The target is an F-box domain-containing protein from Brassica.

Target sequence: MVLSCLARVSRSEHASLSLVSKRHRSLLTTPELYKFRTLLGCTENLIHLCLRIPPDPNPGWFTLSLKPLDRRLVPVRSSFSQPLDAASMVAHGCGIYVMGGRIGGRASSSVMFLDCRSHIMA

Starting minibinder: GLEYEIDDDGTLIARDNGRVRRFKVAKPSNSSKKSFSEEFILAVEEAVSKIPDPEDEELYMALDKQ

Structure prediction before any mutation:
Amino acid sequence: MVLSCLARVSRSEHASLSLVSKRHRSLLTTPELYKFRTLLGCTENLIHLCLRIPPDPNPGWFTLSLKPLDRRLVPVRSSFSQPLDAASMVAHGCGIYVMGGRIGGRASSSVMFLDCRSHIMA
Amino acid sequence: GLEYEIDDDGTLIARDNGRVRRFKVAKPSNSSKKSFSEEFILAVEEAVSKIPDPEDEELYMALDKQ
């Protein structure tokens, strides 16, 4: 797959590409792709939201594009969501650190990182 | 109409005729303060308003430019 072609694909399509092709999923996680998107001027503003939507008691991550024709909440394909009350979030580099908060009513010392490019969580 | 503000803590507060939502914005790591455009705020509130009864203490957001 030629990275230049993939770099021009809207980020709103990345979840679909990842579901239908293991090769595309792999390429969408490479840092080189995102460097190429910057070089080509194909970067997009993407809002990352952590929302709790009943009846699911656990919050989930979603993305929202600022493009007028593409304004829909797209779920981040992930099983990493955790119920976090009063967590702190810090944007740094290519992702978002989620620190502290409460899990099951107890204070948590864990730190989670969401890579905003690949949506891999650690 | 929709009114909004960002408090000193970086929390975006959106008010729409008696509905108040609070969004915790991911803090910058150190030095830059960023204002959110009205278009950005309206897009978030519009998208979230379609969700029945989301709890505001679980609403966190960050803008990513990639």

All structures and effects on binding described here are computed, and none is measured.

Problem: The first round changes the binder's glutamine 66 to asparagine, at the end of its last strand. The starting design has no reliable placement on the target, so Gln66 has no known partners. Does a shorter amide matter?

Solution: Predicted binding is about the same, and the placement remains uncertain. The starting design stays as the parent sequence.

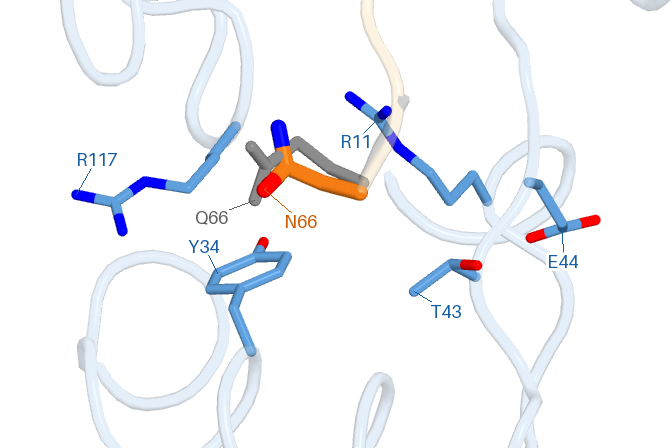
Glutamine 66 to asparagine near the target's Tyr34, Glu44 and Arg117, with the old side chain gray, the new one orange and target residues blue. In every panel, a dashed line is a polar contact in that particular model; a bond that most other predictions lack is treated as absent in the text.

Problem: What about glutamate 55 to aspartate, at a binder loop position with no established contacts?

Solution: No real change in binding is predicted. The same charge on a shorter side chain leaves the binder unplaced.

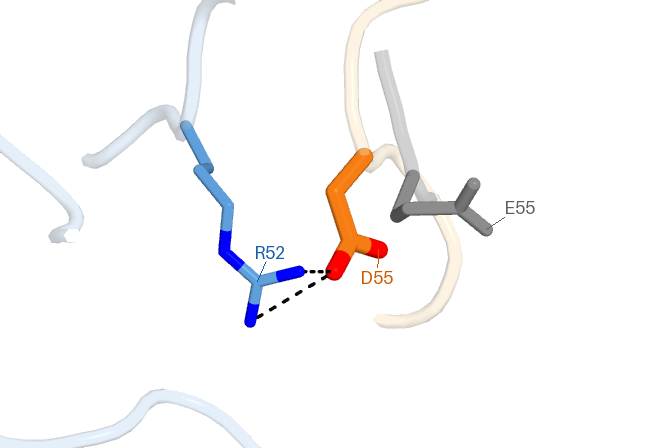
Glutamate 55 to aspartate, with the target's Arg52.

Problem: Two binder strand residues, neither with dependable contacts, change together: lysine 24 to aspartate and tyrosine 60 to tryptophan. What follows?

Solution: This variant is predicted to bind worse. Without a trustworthy pose, neither the reversed charge nor the larger ring can be singled out.

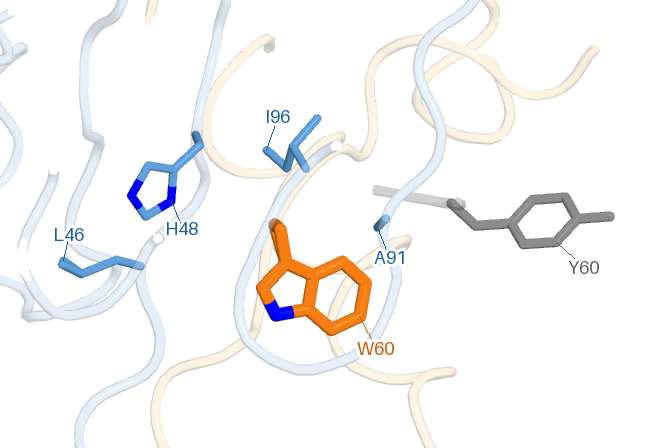
Tyrosine 60 to tryptophan near the target's Leu46, His48 and Ile96, with the old binder laid onto the new pose.

Problem: Glutamate 55 to aspartate returns, joined by leucine 63 to alanine in the binder's last strand. Neither has known partners. What does trimming both do?

Solution: The pair is predicted to bind much as the parent sequence does, still without a settled position.

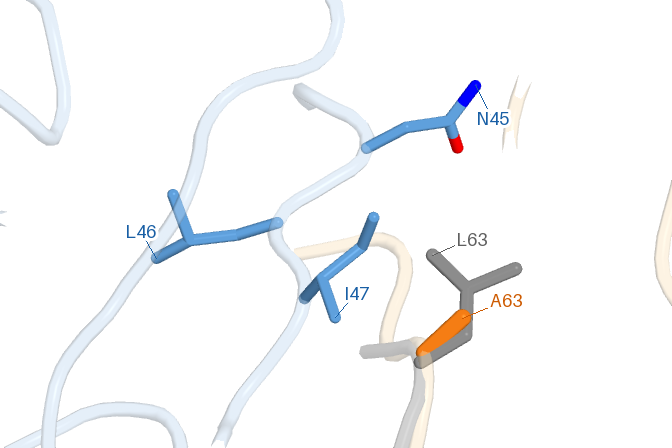
Leucine 63 to alanine, with the target's Asn45, Leu46 and Ile47.

Problem: Suppose a binder loop charge with no assigned partner is reversed, lysine 27 to glutamate. Does the target respond?

Solution: Computed binding hardly moves, and no convincing complex forms.

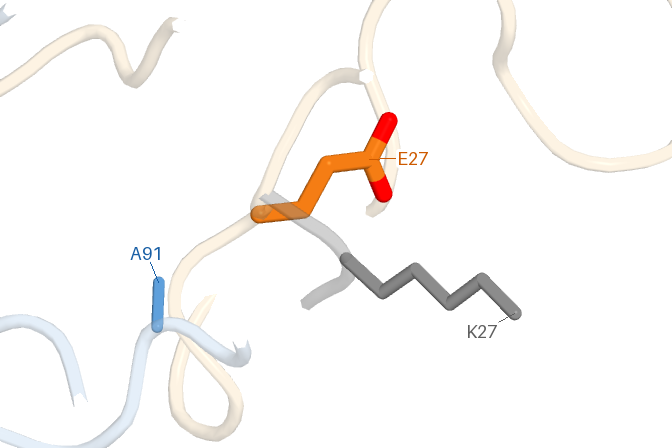
Lysine 27 to glutamate near the target's Ala91, with the old binder laid onto the new pose.

Problem: Next come serine 29 to histidine in that loop and lysine 65 to arginine in the last strand, both without reliable contacts. What do larger polar groups bring?

Solution: They leave predicted binding roughly level and the pose unresolved.

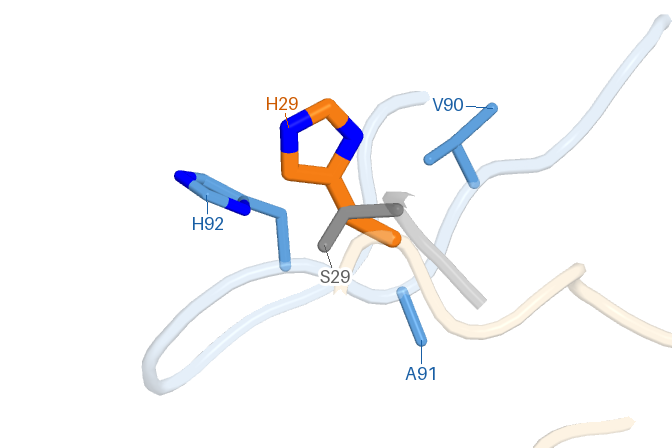
Serine 29 to histidine, with the target's Val90, Ala91 and His92.

Problem: What if the binder loses a ring whose partners are uncertain, through tyrosine 60 to alanine?

Solution: Again the prediction is essentially unchanged. With neither version securely placed, this says little about the ring's value in a bound complex. The parent sequence is still the starting design.

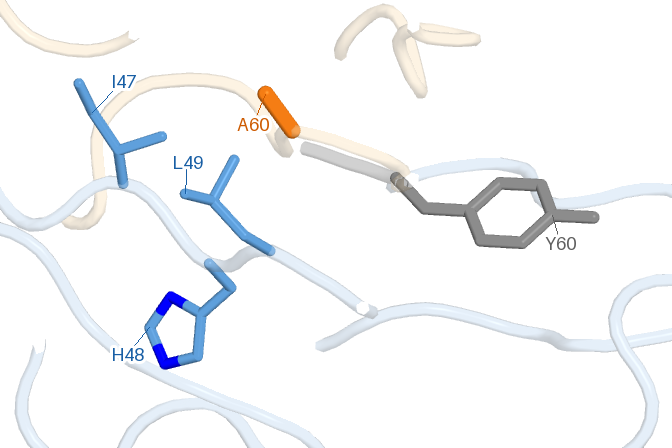
Tyrosine 60 to alanine near the target's Ile47, His48 and Leu49, with the old binder laid onto the new pose.

Problem: This round combines phenylalanine 40 to glutamine in the binder's helix with leucine 59 to isoleucine in its last strand. Neither old residue has defined contacts. How does the pair fare?

Solution: The design is predicted to bind far better, and both swaps enter the parent sequence. A credible pose appears, with Gln40 against the target's Leu66 and Ile59 against its Leu49 and Leu51. Isoleucine branches close to the backbone and favors strands, which may help it meet this hydrophobic target strand. Since the swaps come together, neither earns the credit alone.

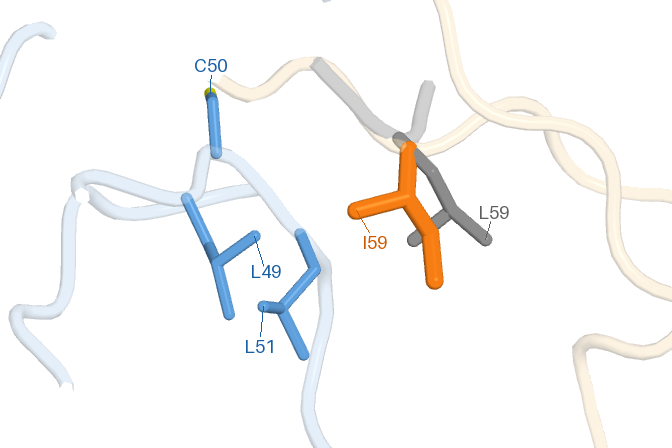
Leucine 59 to isoleucine, with the target's Leu49, Cys50 and Leu51.

Problem: The binder's Lys50, in the helix, has no lasting target contact, and its loop residue Pro54 only grazes the target's Arg52. What comes of lysine 50 to arginine with proline 54 to valine?

Solution: Better binding is predicted, and both swaps are carried forward. Arg50 hydrogen-bonds to the backbone of the target's Arg71, while Val54 rests on its Leu51 and Ile53. The salt bridge to the target's Arg52 passes from the binder's Glu57 to Glu55, which also gains a backbone hydrogen bond with that arginine. Arginine's reach and a loop freed from proline's rigid ring could both contribute.

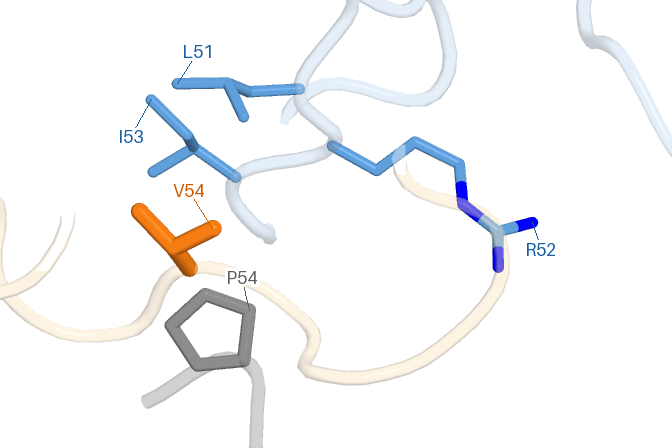
Proline 54 to valine, with the target's Leu51, Arg52 and Ile53.

Problem: The binder's Ile59 leans on the target's Leu51. Its Gln66 touches the target's Tyr34 and Arg117 and makes backbone hydrogen bonds with Arg37 and Glu44. What happens with isoleucine 59 to alanine and glutamine 66 to histidine?

Solution: The variant is predicted to bind far worse and is dropped. Ala59 scarcely reaches the target's Cys50 and Leu51. His66 keeps the backbone bonds and touches the target's Cys94 and Arg117, but leaves Tyr34. The binder's Ala26, Glu58 and Tyr60 each lose a contact too. Lost hydrophobic bulk at 59 is a plausible cause, though the histidine may share the blame.

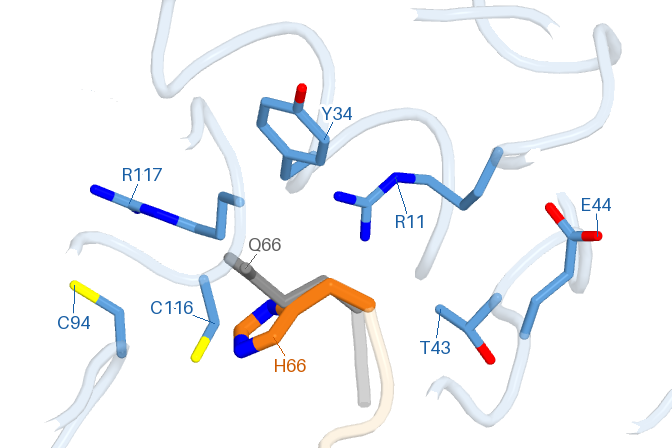
Glutamine 66 to histidine, with the target's Tyr34, Glu44, Cys94 and Arg117.

Problem: The binder's loop residue Glu58 lies against the target's Arg52, hydrogen-bonds to the backbone of Ala86, and sits close to the like charge of Asp85. What does glutamate 58 to arginine do?

Solution: It is predicted to bind worse, so Glu58 stays. Arg58 does form a salt bridge with the target's Asp85, but gives up Arg52 and Ala86. The binder's Val54 also leaves the target's Ile53, although Gln40 gains Ile47. One attractive charge pair apparently cannot repay the losses, and a positive charge near Arg52 may carry its own cost.

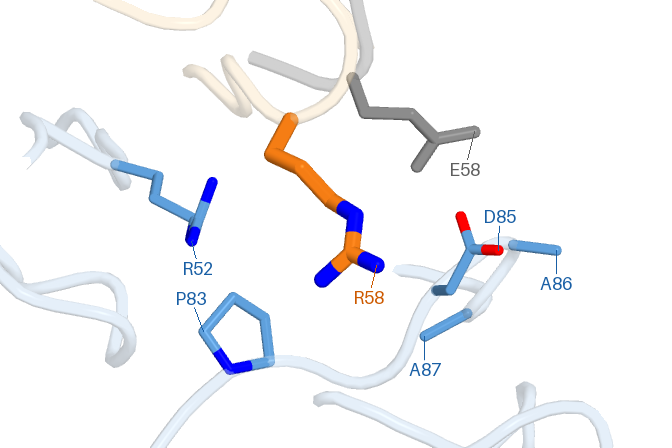
Glutamate 58 to arginine, with the target's Arg52, Asp85 and Ala86.

Problem: In the binder's last strand, Asp64 has a salt bridge and a backbone hydrogen bond to the target's Arg11, pairs with the backbone of Leu46, and touches His48 and Cys116. How does aspartate 64 to histidine compare?

Solution: Predicted binding is about equal, and the parent sequence stands. His64 loses the target's Arg11 and His48, keeps Leu46 and Cys116, touches Cys94 and hydrogen-bonds to the backbone of Gly93. The new contacts seem to offset the old while the strand pairing survives.

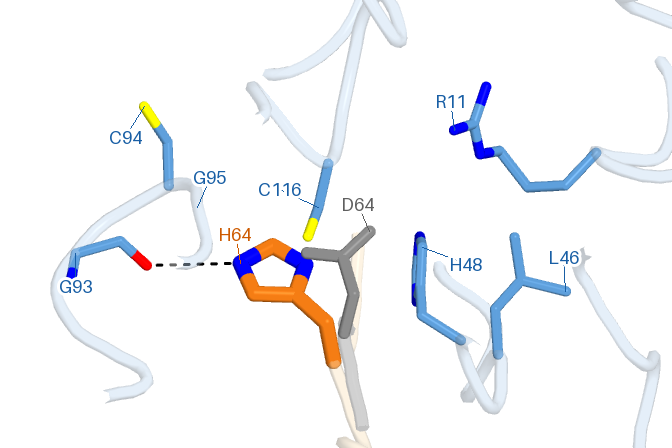
Aspartate 64 to histidine, with the target's Arg11, Leu46, Gly93 and Cys94.

Problem: The binder's Lys24 brushes the target's Ala86, Ala87 and Met89, while Lys65 lies along its Thr43 and Asn45. What is the effect of lysine 24 to tyrosine with lysine 65 to asparagine?

Solution: Binding is predicted to be worse, and neither swap is kept. Tyr24 finds no stable partner, while Asn65 hydrogen-bonds to the target's Thr43 and Asn45 instead of packing there. The binder's Asp53 and Asp56 gain contacts, but Val54 loses its hydrophobic ones and Glu55 its backbone bond. The lost packing may explain the decline, though it cannot be pinned on either swap.

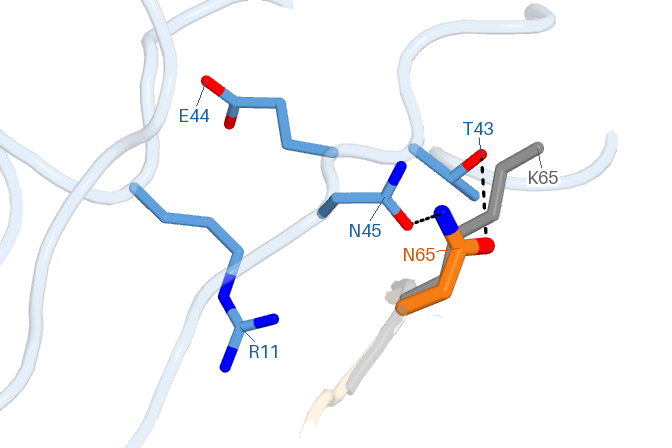
Lysine 65 to asparagine, with the target's Thr43, Glu44 and Asn45.

Problem: The binder's helix sets Val44 against the target's Ile47 and Leu49, and Glu58 still meets its Arg52, Asp85 and Ala86. Where do valine 44 to arginine and glutamate 58 to aspartate lead?

Solution: They lead to far worse predicted binding and are discarded. The binder no longer has a reliable pose. A long, charged side chain probably suits that hydrophobic patch poorly, but the shorter acid at 58 may also miss its partners.

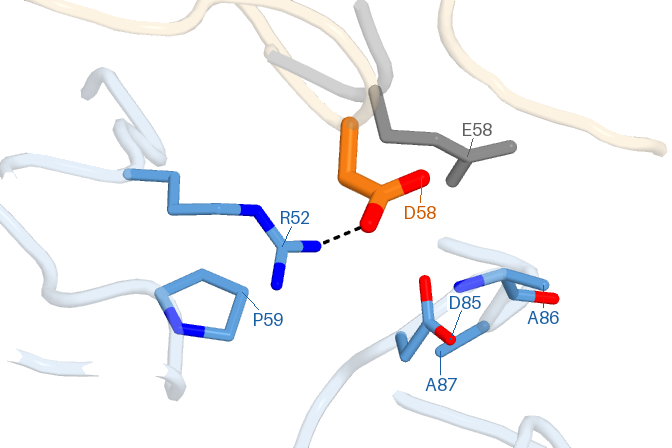
Glutamate 58 to aspartate, with the target's Arg52, Asp85 and Ala86.

Problem: Glu39, in the binder's helix, forms a salt bridge with the target's Arg71. What should we expect from glutamate 39 to leucine?

Solution: The design is predicted to bind better, and Leu39 joins the parent sequence. The salt bridge is gone and leucine makes no consistent target contact, so the contacts do not explain the gain. An effect on the binder's own helix is one possibility.

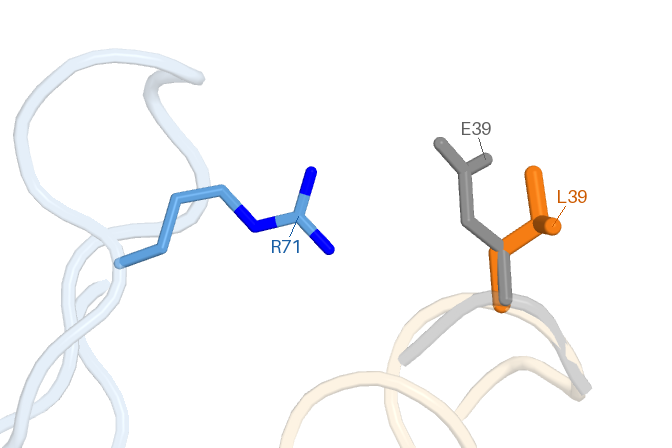
Glutamate 39 to leucine, with the target's Arg71.

Problem: Two binder loop residues flank the helix: Phe36 touches the target's Ile47, and Ile51 its Ile53 and Leu73. What results from phenylalanine 36 to lysine and isoleucine 51 to glutamate?

Solution: Far worse binding is predicted, and the parent sequence is retained. The pose becomes uncertain. Both swaps put charges where hydrophobic side chains met, and shielding a charge from water is costly, so either or both could be responsible.

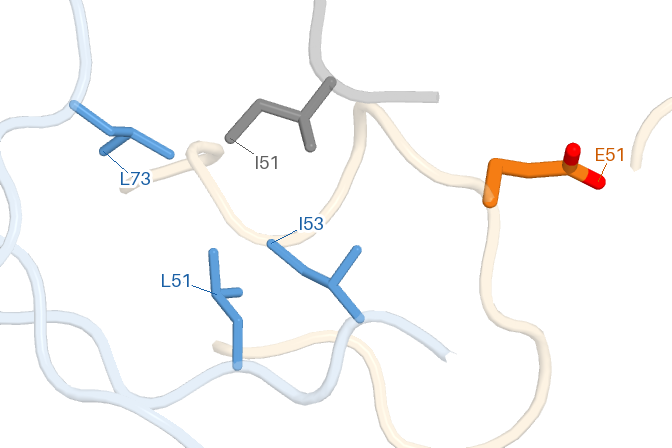
Isoleucine 51 to glutamate near the target's Leu51, Ile53 and Leu73, with the variant laid onto the earlier design's pose.

Problem: The binder's Lys65 still rests on the target's Thr43 and Asn45. How does lysine 65 to glycine perform alone?

Solution: This swap is predicted to bind worse and is left behind. Gly65 only skims the target's Thr43, Glu44 and Asn45. The binder's Asp64 gains a hydrogen bond to the target's His48 but loses one to Arg11, and Gln66 loses those to Glu44 and Arg117. Glycine's flexibility likely loosens the strand end, and, as with asparagine, lysine's packing is missing.

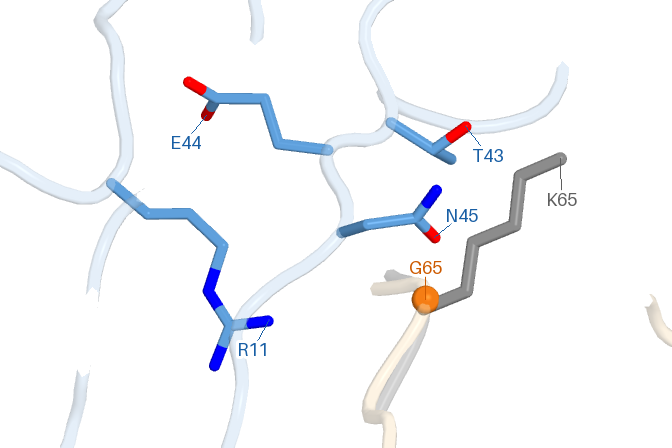
Lysine 65 to glycine, with the target's Arg11, Thr43, Glu44 and Asn45.

Problem: The binder's Leu63 sits against the target's polar Asn45. What does leucine 63 to glutamate do there?

Solution: It is predicted to bind far worse, so Leu63 remains. Glu63 hydrogen-bonds to the target's Asn45 and touches both it and Ile47. However, the binder's Phe36 and Val44 lose the target's Ile47, and Gln40 loses Leu66, while positions 39, 43 and 51 pick up other contacts. A charge beside this hydrophobic patch seems to shift the helix. Alanine here made little difference earlier, but that design had no settled interface to disturb.

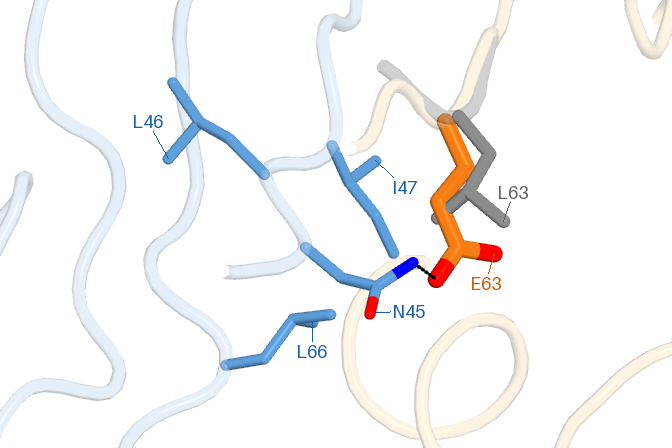
Leucine 63 to glutamate, with the target's Asn45, Ile47 and Leu66.

The best design overall carries glutamate 39 to leucine, phenylalanine 40 to glutamine, lysine 50 to arginine, proline 54 to valine and leucine 59 to isoleucine. It has a confidently modelled interface and is predicted to bind far better than the start.

Final sequence: GLEYEIDDDGTLIARDNGRVRRFKVAKPSNSSKKSFSELQILAVEEAVSRIPDVEDEEIYMALDKQ

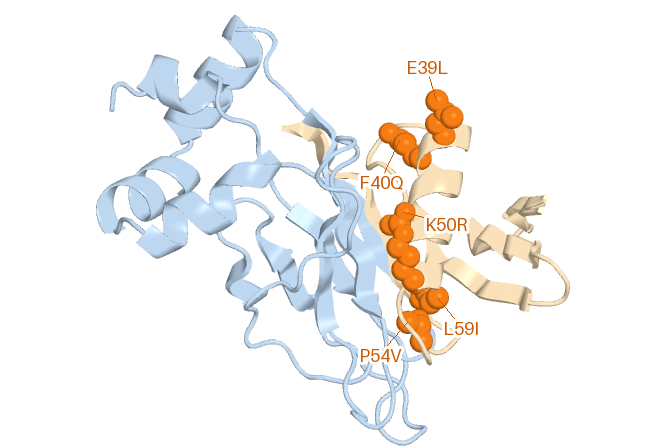
The final complex, with the target pale blue, the binder pale orange and side chains that differ from the start as orange spheres.

The predictions favor a binder that pairs backbone to backbone with this target. The binder's Tyr60, Ala62, Asp64 and Gln66 run along the target's Cys50, His48, Leu46 and Glu44, while Lys27 and Ser29 pair with its Met89 and Ala91. Tyr60 also covers the target's Leu84, Ala87 and Met89.

They also favor hydrophobic side chains at binder positions 36, 44, 51, 54 and 59, facing the target's Ile47, Leu49, Leu51, Ile53 and Leu73, although these were only changed in pairs. Around that patch, the favored binder has Gln40 on the target's Leu66, Arg50 reaching the backbone of Arg71, and glutamates at 55 and 58 toward Arg52. It prefers leucine to glutamate at 39 and 63, keeps lysine at 65, and accepts aspartate or histidine at 64.

The predictions argue against charges in or beside the hydrophobic patch, glycine at binder position 65, and trading established contacts for a single new salt bridge or hydrogen bond.